# Designing a minibinder against a type VI secretion lipoprotein

The target was a type VI secretion system-associated lipoprotein from Burkholderiaceae, or possibly one domain of it.

Target sequence: MKPTISCALKANGSALSRTGTALLVLISVSFTGCGWFGPPTAKLRELTIVAGTDANRASATALDLVFVYDAPTLAALPRTGPDWFQRRAELATALGPKISIRSVQLPPNQTLGPLRLSSHEKDALAVYCFVNYVAPAGQGVADLTPYKRMRITLTPDSVAYDGTR

Starting minibinder: MSKYSLYIKLGNNSELLVPSNTKEEYEETLRALIRNNYELIKLYMKSKGIEVSDVLESEKAIEVFKEGGLSEEQIKDFKRILQEVDEEQ

This is the structural model for those sequences.
Amino acid sequence: MKPTISCALKANGSALSRTGTALLVLISVSFTGCGWFGPPTAKLRELTIVAGTDANRASATALDLVFVYDAPTLAALPRTGPDWFQRRAELATALGPKISIRSVQLPPNQTLGPLRLSSHEKDALAVYCFVNYVAPAGQGVADLTPYKRMRITLTPDSVAYDGTR
Amino acid sequence: MSKYSLYIKLGNNSELLVPSNTKEEYEETLRALIRNNYELIKLYMKSKGIEVSDVLESEKAIEVFKEGGLSEEQIKDFKRILQEVDEEQ
């Protein structure tokens, strides 16, 4: 049996202010919900990736979705697809459980999806898309965090992102 | 259903292979995926006590790949191609 004694510790730990109790109660009511919600998580739930016939200059494309689970880690990620792919093993080791990676290899003239996220991936604070493109125009990093659904289209020289919020 | 495809979860990584119309395209795409992720796969298998050079003979590797979501047929393909990529290193 697990008694509820541990769950009731909140009454003991609060600051004791005789005149400030009413003010703390008002402030506490305002912040109680905030403490239980935590930081906002990414909205992404569904992803489709479409590779055109000449996608990535008619080459199969490596594409990683990187799910980030704490805020400091956001600053640690590379700024381009190729830099990410060059450093991927090192970063995955260094960051450990603070990220997870979904890796895709997509040939031209193929469609992948719709993909649904796992329950763990839905807890991510941010989701980035890194694409290992030959052309510089396709090497930018995309922040998928604000979109509920995303369609990624691979063209010969660039990547198009069509998301809905 | 009749598409050639594979999805596997290895710890913090998920590898997803696009369905292909032919077995040859599937195998080449899977090989590229494994080659691109070779170091991550190697590190994960080592954390499970498995050297990739021994993967074809490892009963523990079968359990790892089954836990990752592969069917028996997919495990055969994945083990073979992983061994071939290891030999290229």
């Amino acid at each position: 049996m697990k008694p509820t004694i541990s769950c009731a510790l909140k009454a003991n730990g609060s600051a004791l202010s005789r005149t400030g109790t009413a003010l703390l109660v008002l402030i506490s009511v305002s912040f109680t919900g905030c403490g239980w919600f935590g930081p906002p998580t990414a909205k992404l739930r569904e992803l489709t990736i479409v590779a055109g016939t000449d996608a990535n200059r008619a080459s199969a494309t490596a594409l990683d979705l990187v799910f980030v689970y704490d805020a400091p880690t956001l600053a640690a990620l590379p700024r381009t697809g190729p830099d990410w792919f060059q450093r991927r093993a090192e970063l995955a080791t260094a960051l450990g459980p603070k990220i997870s990676i979904r890796s895709v290899q997509l040939p031209p003239n193929q469609t992948l999806g719709p993909l649904r996220l796992s329950s763990h991936e839905k807890d991510a604070l941010a989701v980035y898309c890194f694409v290992n493109y030959v052309a510089p125009a396709g090497q930018g990093v995309a922040d998928l965090t604000p979109y509920k659904r995303m369609r990624i289209t691979l063209t010969p020289d660039s990547v198009a992102y069509d998301g809905t919020r | 259903m009749s598409k050639y495809s594979l999805y596997i979860k290895l710890g913090n990584n998920s590898e997803l292979l696009v369905p292909s119309n032919t077995k040859e395209e599937y195998e080449e795409t899977l090989r590229a995926l494994i080659r691109n992720n070779y170091e991550l796969i190697k590190l994960y298998m080592k954390s499970k006590g498995i050297e990739v050079s021994d993967v074809l003979e490892s009963e523990k590797a079968i359990e790892v790949f089954k836990e990752g979501g592969l069917s028996e047929e997919q495990i055969k393909d994945f083990k073979r191609i992983l061994q071939e990529v290891d030999e290229e290193q």

All structures and binding effects described here were predicted by computer, not measured at the bench.

## The first helix at Arg88

When N36S was introduced into the starting design, predicted binding weakened sharply. Asn36, in the binder's first helix, had hydrogen bonded to the target's Gln105 and, through its backbone, to Arg88. Serine kept the backbone bond and added a further bond to Arg88, but it lost Gln105 and the binder shifted. Such a small side chain may have offered too little packing to make up for the loss.

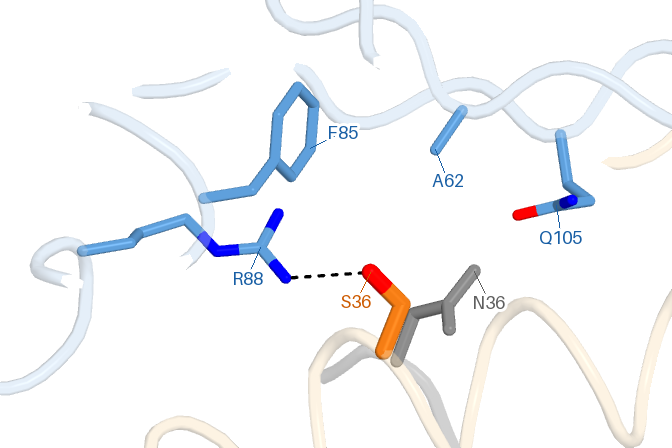
N36S near the target's Phe85, Arg88 and Gln105, with the old side chain in gray, the new one in orange and target residues in blue. Throughout, dashed lines are the polar contacts of just the one model drawn; the discussion ignores those that don't recur across predictions.

A variant carrying S14Y, L16S and N37E fell far short of the starting design in predicted binding, and could not be placed reliably on the target. Ser14 and Leu16, in the binder's second strand, had only grazed the target's Ile101 and Ser103, respectively. The helix residue Asn37 had hydrogen bonded to Arg88 and Ser103. Glutamate is longer and lacks asparagine's donor group, which may have mattered, though the substitutions were not separated.

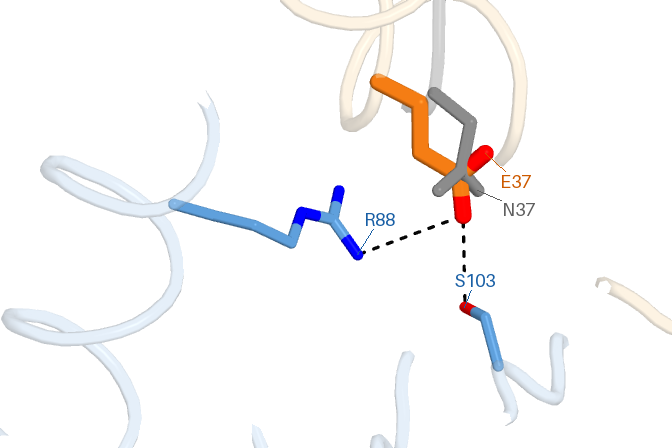
N37E beside the target's Arg88 and Ser103.

## The second strand along Ile101 to Gln105

Against the target, S14T, L16K and L17Y together made for a much worse predicted binder, with no dependable docking position. The original residues, all in the second strand, had made glancing contact with the target's Ile101, Ser103 and Gln105. Those contacts explain little, although a new charge or a bulky ring could have hindered the strands' approach.

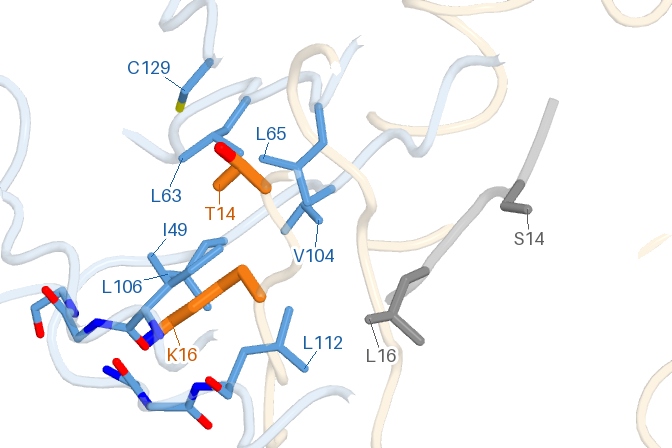
L16K and S14T laid onto the earlier design's pose, near target residues including Val104, Leu106 and Leu112.

With E15D, P19A and L33F introduced, modelled binding dropped steeply and the binder's placement became uncertain. In the strand, Glu15 had brushed the target's Ser103 and Pro19 had rested against Leu112. In the helix, Leu33 had packed against Ser103 and Gln105. The variant shortened an acid, removed a rigid ring and enlarged a packing residue at once, so no single cause could be assigned.

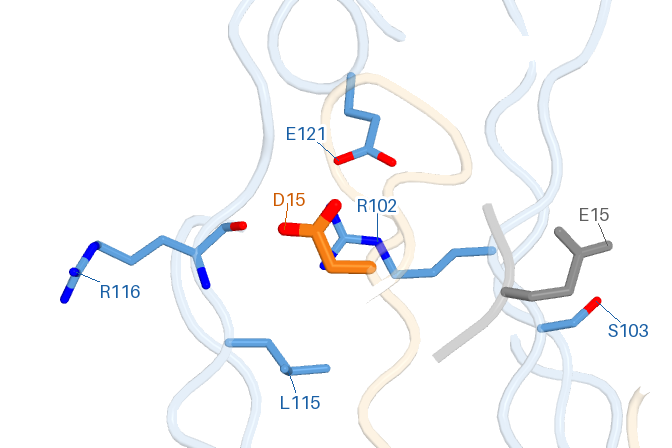
E15D laid onto the earlier design's pose, near the target's Arg102, Ser103 and Glu121.

The binder carrying only E15S was also predicted to perform far worse than the starting design, and it found no convincing fit. Glutamate's light touch on the target's Ser103 does not account for so large an effect. Its length or charge, both missing in serine, may have mattered more than that contact suggested.

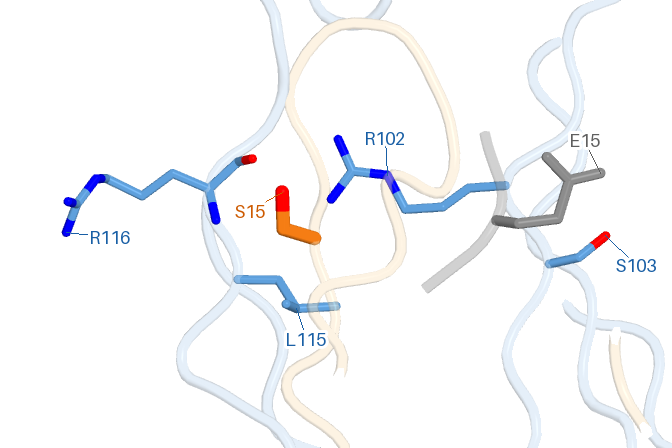
E15S laid onto the earlier design's pose, near the target's Arg102, Ser103 and Leu115.

L17I made for a better predicted binder, and this variant became the current lead. Leu17 had merely skimmed the target's Gln105. Ile17 formed backbone-to-backbone hydrogen bonds with Ser103 and Gln105 and packed against Val104 and Leu112, pairing the binder's strand with the target's as in a beta sheet. Isoleucine branches next to the backbone and favors an extended chain, so it plausibly steadied the strand while covering a hydrophobic patch.

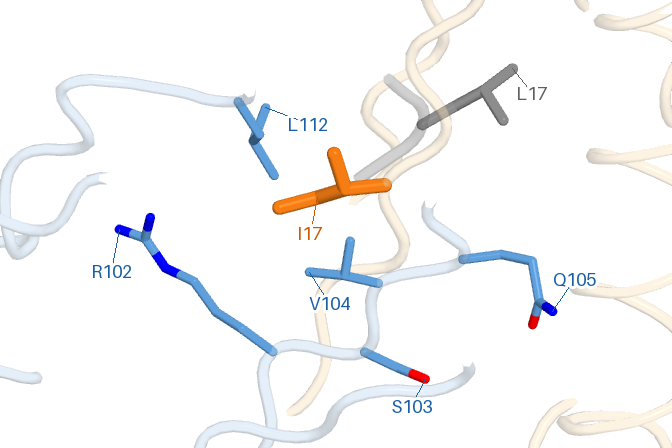
L17I among the target's Ser103, Val104, Gln105 and Leu112.

## The helix-to-helix contact

When L40A went into the current lead, predicted binding was greatly weakened and no reliable complex emerged. Leu40, in the binder's first helix, had lain against Arg88 and Ala89 in a target helix. Arginine's long carbon stem is a useful surface for a hydrophobic partner, and alanine's methyl group was probably too short to cover it.

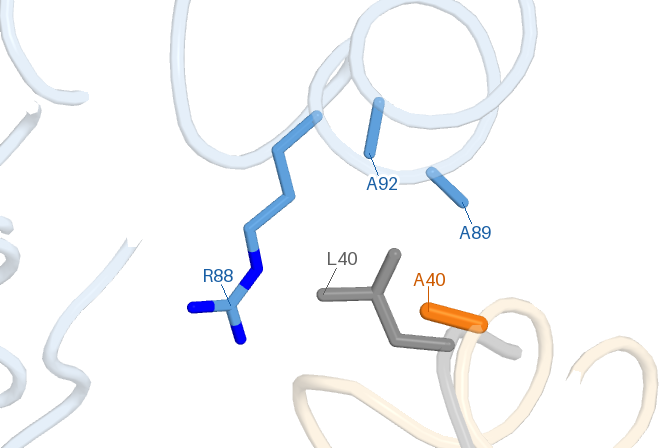
L40A laid onto the earlier design's pose, facing the target's Arg88, Ala89 and Ala92.

A variant with L43Y underperformed the current lead in predicted binding. Leu43, further along the same helix, had scarcely reached the target's Thr93, whereas tyrosine packed against it. The contacts do not explain the decline, but they show that fuller packing need not improve a design.

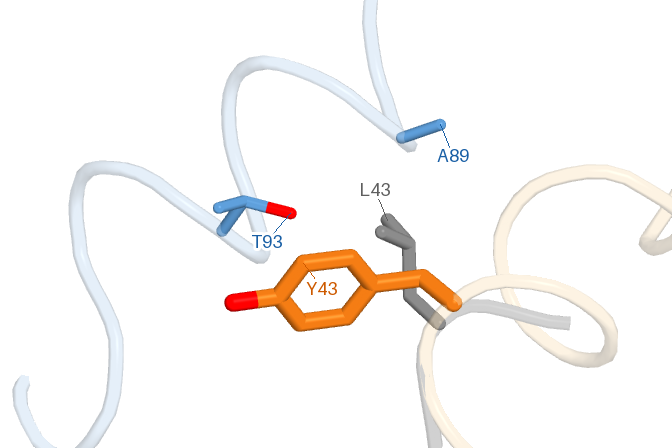
L43Y near the target's Ala89 and Thr93.

## The paired strands and their flanks

Against the target, N13F, L16S and I17W made for a far poorer predicted binder. Asn13 had packed against the target's Ser100 and paired its backbone with Ile101, while Phe13 only packed, against Ile101 and Ser103. Ser16 gained a backbone bond to Ser103, which leucine had just brushed. Trp17 still touched Leu112 but lost isoleucine's Val104 contact and its backbone bonds to Ser103 and Gln105. The large rings may have disrupted strand pairing, though neither was tried alone.

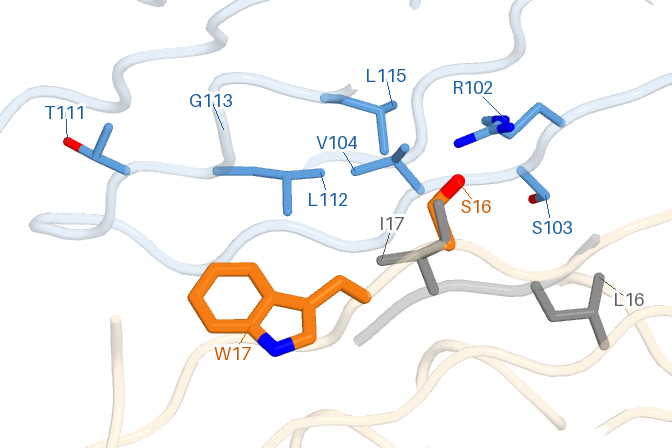
I17W and L16S near the target's Ser103, Val104 and Leu112.

When I17Q alone was introduced, computed binding fell drastically, leaving the binder without a trustworthy position. Glutamine put a flexible, polar side chain where isoleucine had packed against the target's Val104 and Leu112. It likely suited that greasy patch poorly and gave less support to the backbone pairing with Ser103 and Gln105.

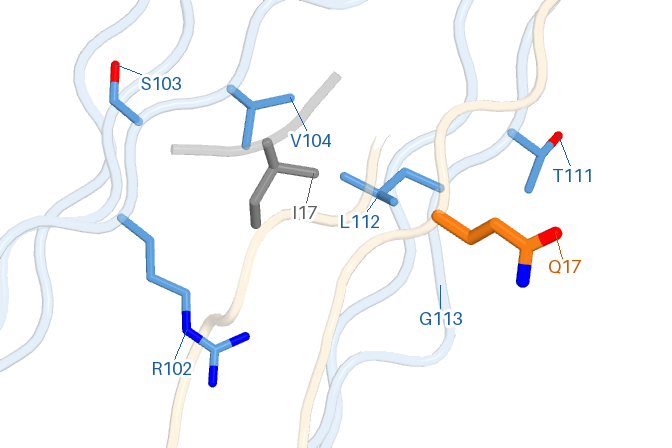
I17Q laid onto the earlier design's pose, near the target's Ser103, Val104 and Leu112.

The binder carrying L16F, E25Q and L40K trailed the current lead by a wide margin in predicted binding, and its docking was uncertain. Leu16 had hardly met the target's Ser103. In the helix, Glu25 had packed against Pro107 and hydrogen bonded to Gln110, while Leu40 had covered Arg88 and Ala89. Lysine's positive charge beside Arg88 is a reasonable suspect, but the other substitutions may have contributed.

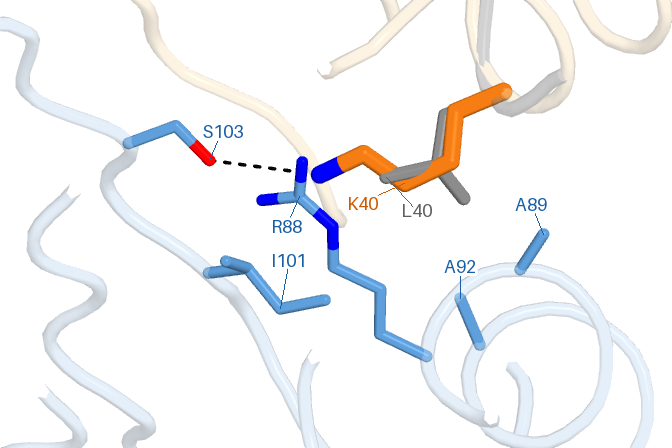
L40K near the target's Arg88, Ala89 and Ala92.

Together, I17V, N21L and N37H made for a much weaker predicted binder that lacked a credible pose. Valine kept the branching of Ile17 but had less bulk to offer the target's Val104 and Leu112. Leucine replaced the loop residue Asn21, which had grazed Asn109 and Gln110, and histidine replaced the amide that bonded to Arg88 and Ser103. Any of these changes could have been responsible.

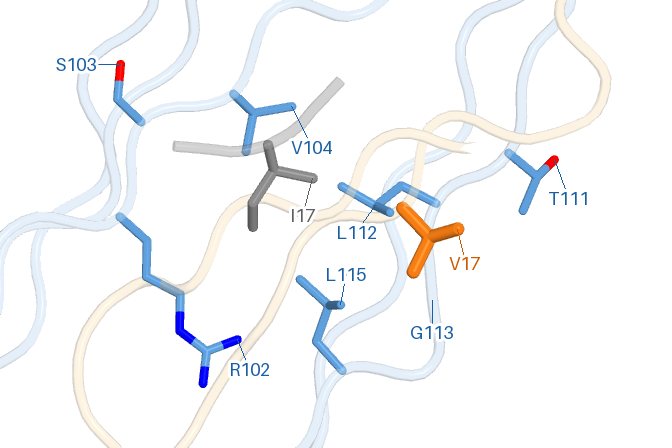
I17V laid onto the earlier design's pose, near the target's Val104, Leu112 and Leu115.

When E15N was introduced into the current lead, predicted binding suffered badly and the complex could not be modelled with confidence. By now Glu15 paired its backbone with the target's Ile101 and Ser103 and formed a salt bridge with Arg102, despite lying near the like-charged Glu121. Asparagine, like serine earlier, is shorter and neutral, which suggests that this position needed a long acidic side chain.

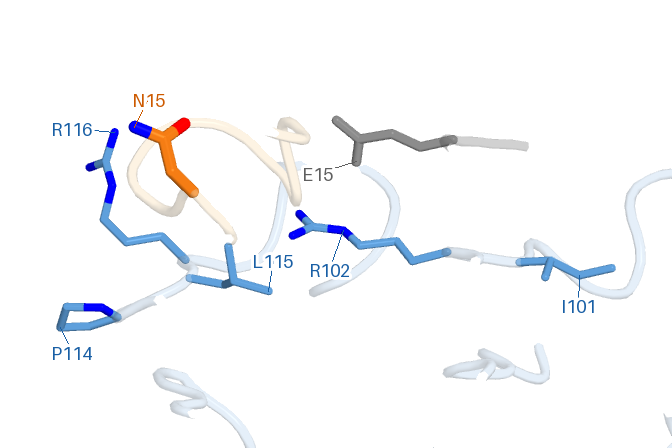
E15N laid onto the earlier design's pose, near the target's Ile101, Arg102 and Leu115.

A variant carrying N13Q outperformed the current lead in predicted binding and took its place, with Ile17 retained. Glutamine, one carbon longer than asparagine, kept the backbone hydrogen bond to the target's Ile101 but no longer packed against Ser100. The contacts leave the gain unexplained, although glutamine is generally more comfortable in a strand.

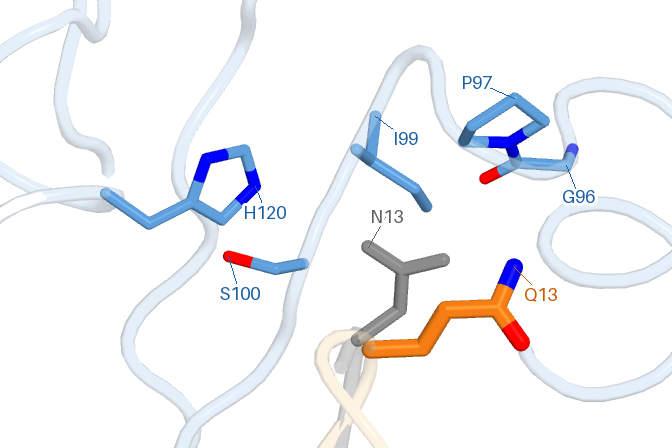
N13Q near the target's Gly96, Ile99 and Ser100.

## Where strand and helix meet Gln105

Against the target, E15Y, E25D and A32L made for a far worse predicted binder. Tyr15 packed against the target's Ser103 but lost glutamate's salt bridge to Arg102 and its backbone bonds to Ile101 and Ser103. Asp25 gave up the Pro107 contact, while Leu32 packed against Gln105 as alanine had.

The binder also shifted. Its Asn12 took over the backbone bond to Ile101 from Gln13, packed against Ser100 and bonded to Gly96, while Ile17 lost hold of Ser103 and Val104. The strands appear to have slipped out of alignment, consistent with the other losses of Glu15, though no substitution was isolated.

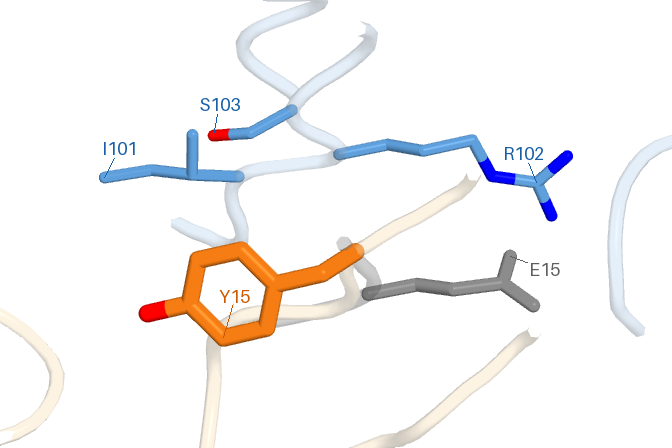
E15Y beside the target's Ile101, Arg102 and Ser103.

When P19A, A32L and N36T were introduced, predicted binding improved, and all were carried into the current lead. Pro19 had packed against the target's Leu106, Gln110 and Leu112, which alanine touched only lightly. Leu32 maintained the Gln105 contact. Thr36 kept the backbone bond to Arg88 and exchanged the hydrogen bond to Gln105 for packing against Phe85. Elsewhere, the binder's Tyr7 gained contact with Leu115, Thr29 left Pro107, and Glu15 packed against Arg102 while coming close to Glu121.

Serine at position 36 had also lost the Gln105 bond, so threonine's extra methyl group may have supplied the packing that serine could not. Credit remains uncertain, because the substitutions came together, and both P19A and A32L had appeared in much weaker variants.

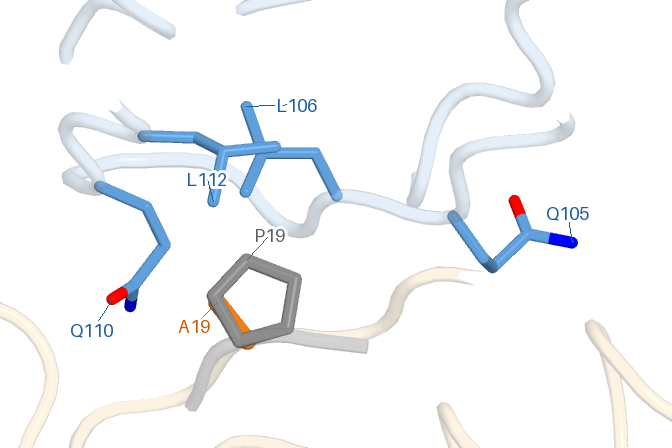
P19A near the target's Gln105, Leu106, Gln110 and Leu112.

## The first helix at Ala89 and Ser103

The binder carrying E39T fell well behind the current lead in predicted binding, a large loss that left its placement in doubt. Glu39 had simply packed against the target's Ala89, which hardly explains the result. Threonine is shorter and less suited to helices, so it may have lost that contact or unsettled the turn holding Leu40.

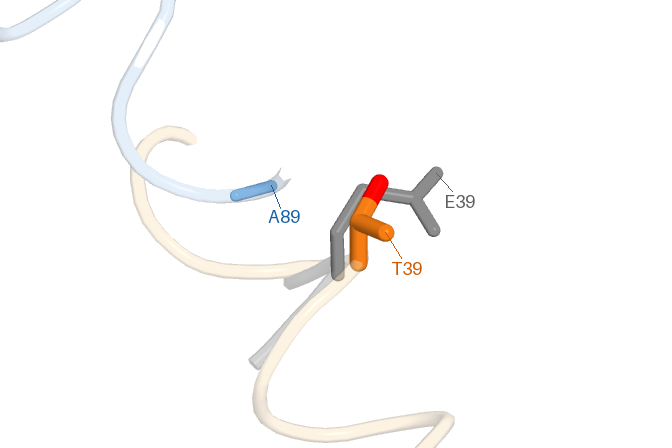
E39T laid onto the earlier design's pose, opposite the target's Ala89.

Against the target, L33N made for an essentially unchanged predicted binder, and the current lead kept its leucine. Asparagine packed against the target's Gln105 as leucine had and added a hydrogen bond to the backbone of Ser103. The binder's Asn21 also gained a backbone bond to Gln110, while Glu15 stopped packing against Arg102. The new bonds may only have offset the lost packing and the cost of drawing a polar group out of water.

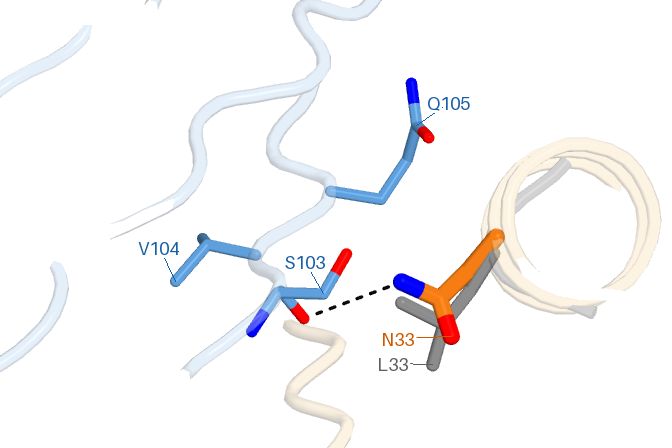
L33N beside the target's Ser103, Val104 and Gln105.

## The interface as a whole

The best design overall combined N13Q, L17I, P19A, A32L and N36T. It was predicted to bind far better than the starting design, with a confidently modelled interface.

Final minibinder: MSKYSLYIKLGNQSELIVASNTKEEYEETLRLLIRTNYELIKLYMKSKGIEVSDVLESEKAIEVFKEGGLSEEQIKDFKRILQEVDEEQ

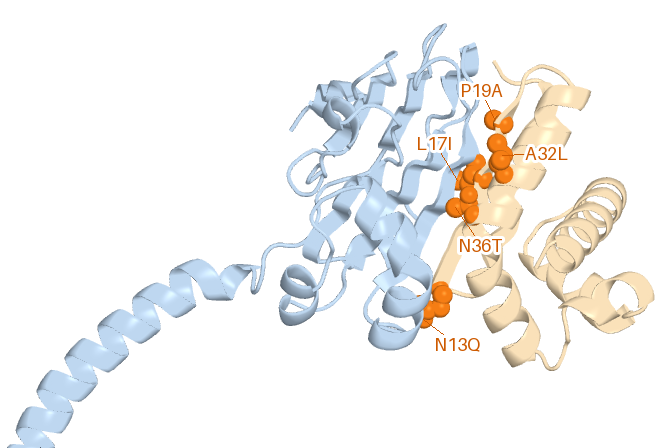
The final complex, with the target in pale blue, the binder in pale orange and side chains that differ from the start as orange spheres.

The predictions favor a binder strand that pairs with the target's Ile101, Ser103 and Gln105 through binder positions 13, 15 and 17. Glutamine suits position 13, and a long acidic glutamate at 15 reaches the target's Arg102. Position 17 favors isoleucine, whose branched hydrophobic side chain covers Val104 and Leu112.

In the binder's helix, the predictions favor leucine at 40 against the target's Arg88 and glutamate at 39 against Ala89. Asparagine at 37 links Arg88 and Ser103, though it was never replaced alone. Threonine at 36 against Phe85, leucine at 32 against Gln105 and alanine at 19 in the strand are supported only as a set. Position 33 accepts either leucine or asparagine.

The clearest things to avoid, by these predictions, are short neutral residues at 15, glutamine at 17, serine at 36, threonine at 39, alanine at 40 and, less severely, tyrosine at 43. Aromatic rings added along the pairing strand also deserve caution, since every variant carrying one fared poorly, albeit alongside other substitutions.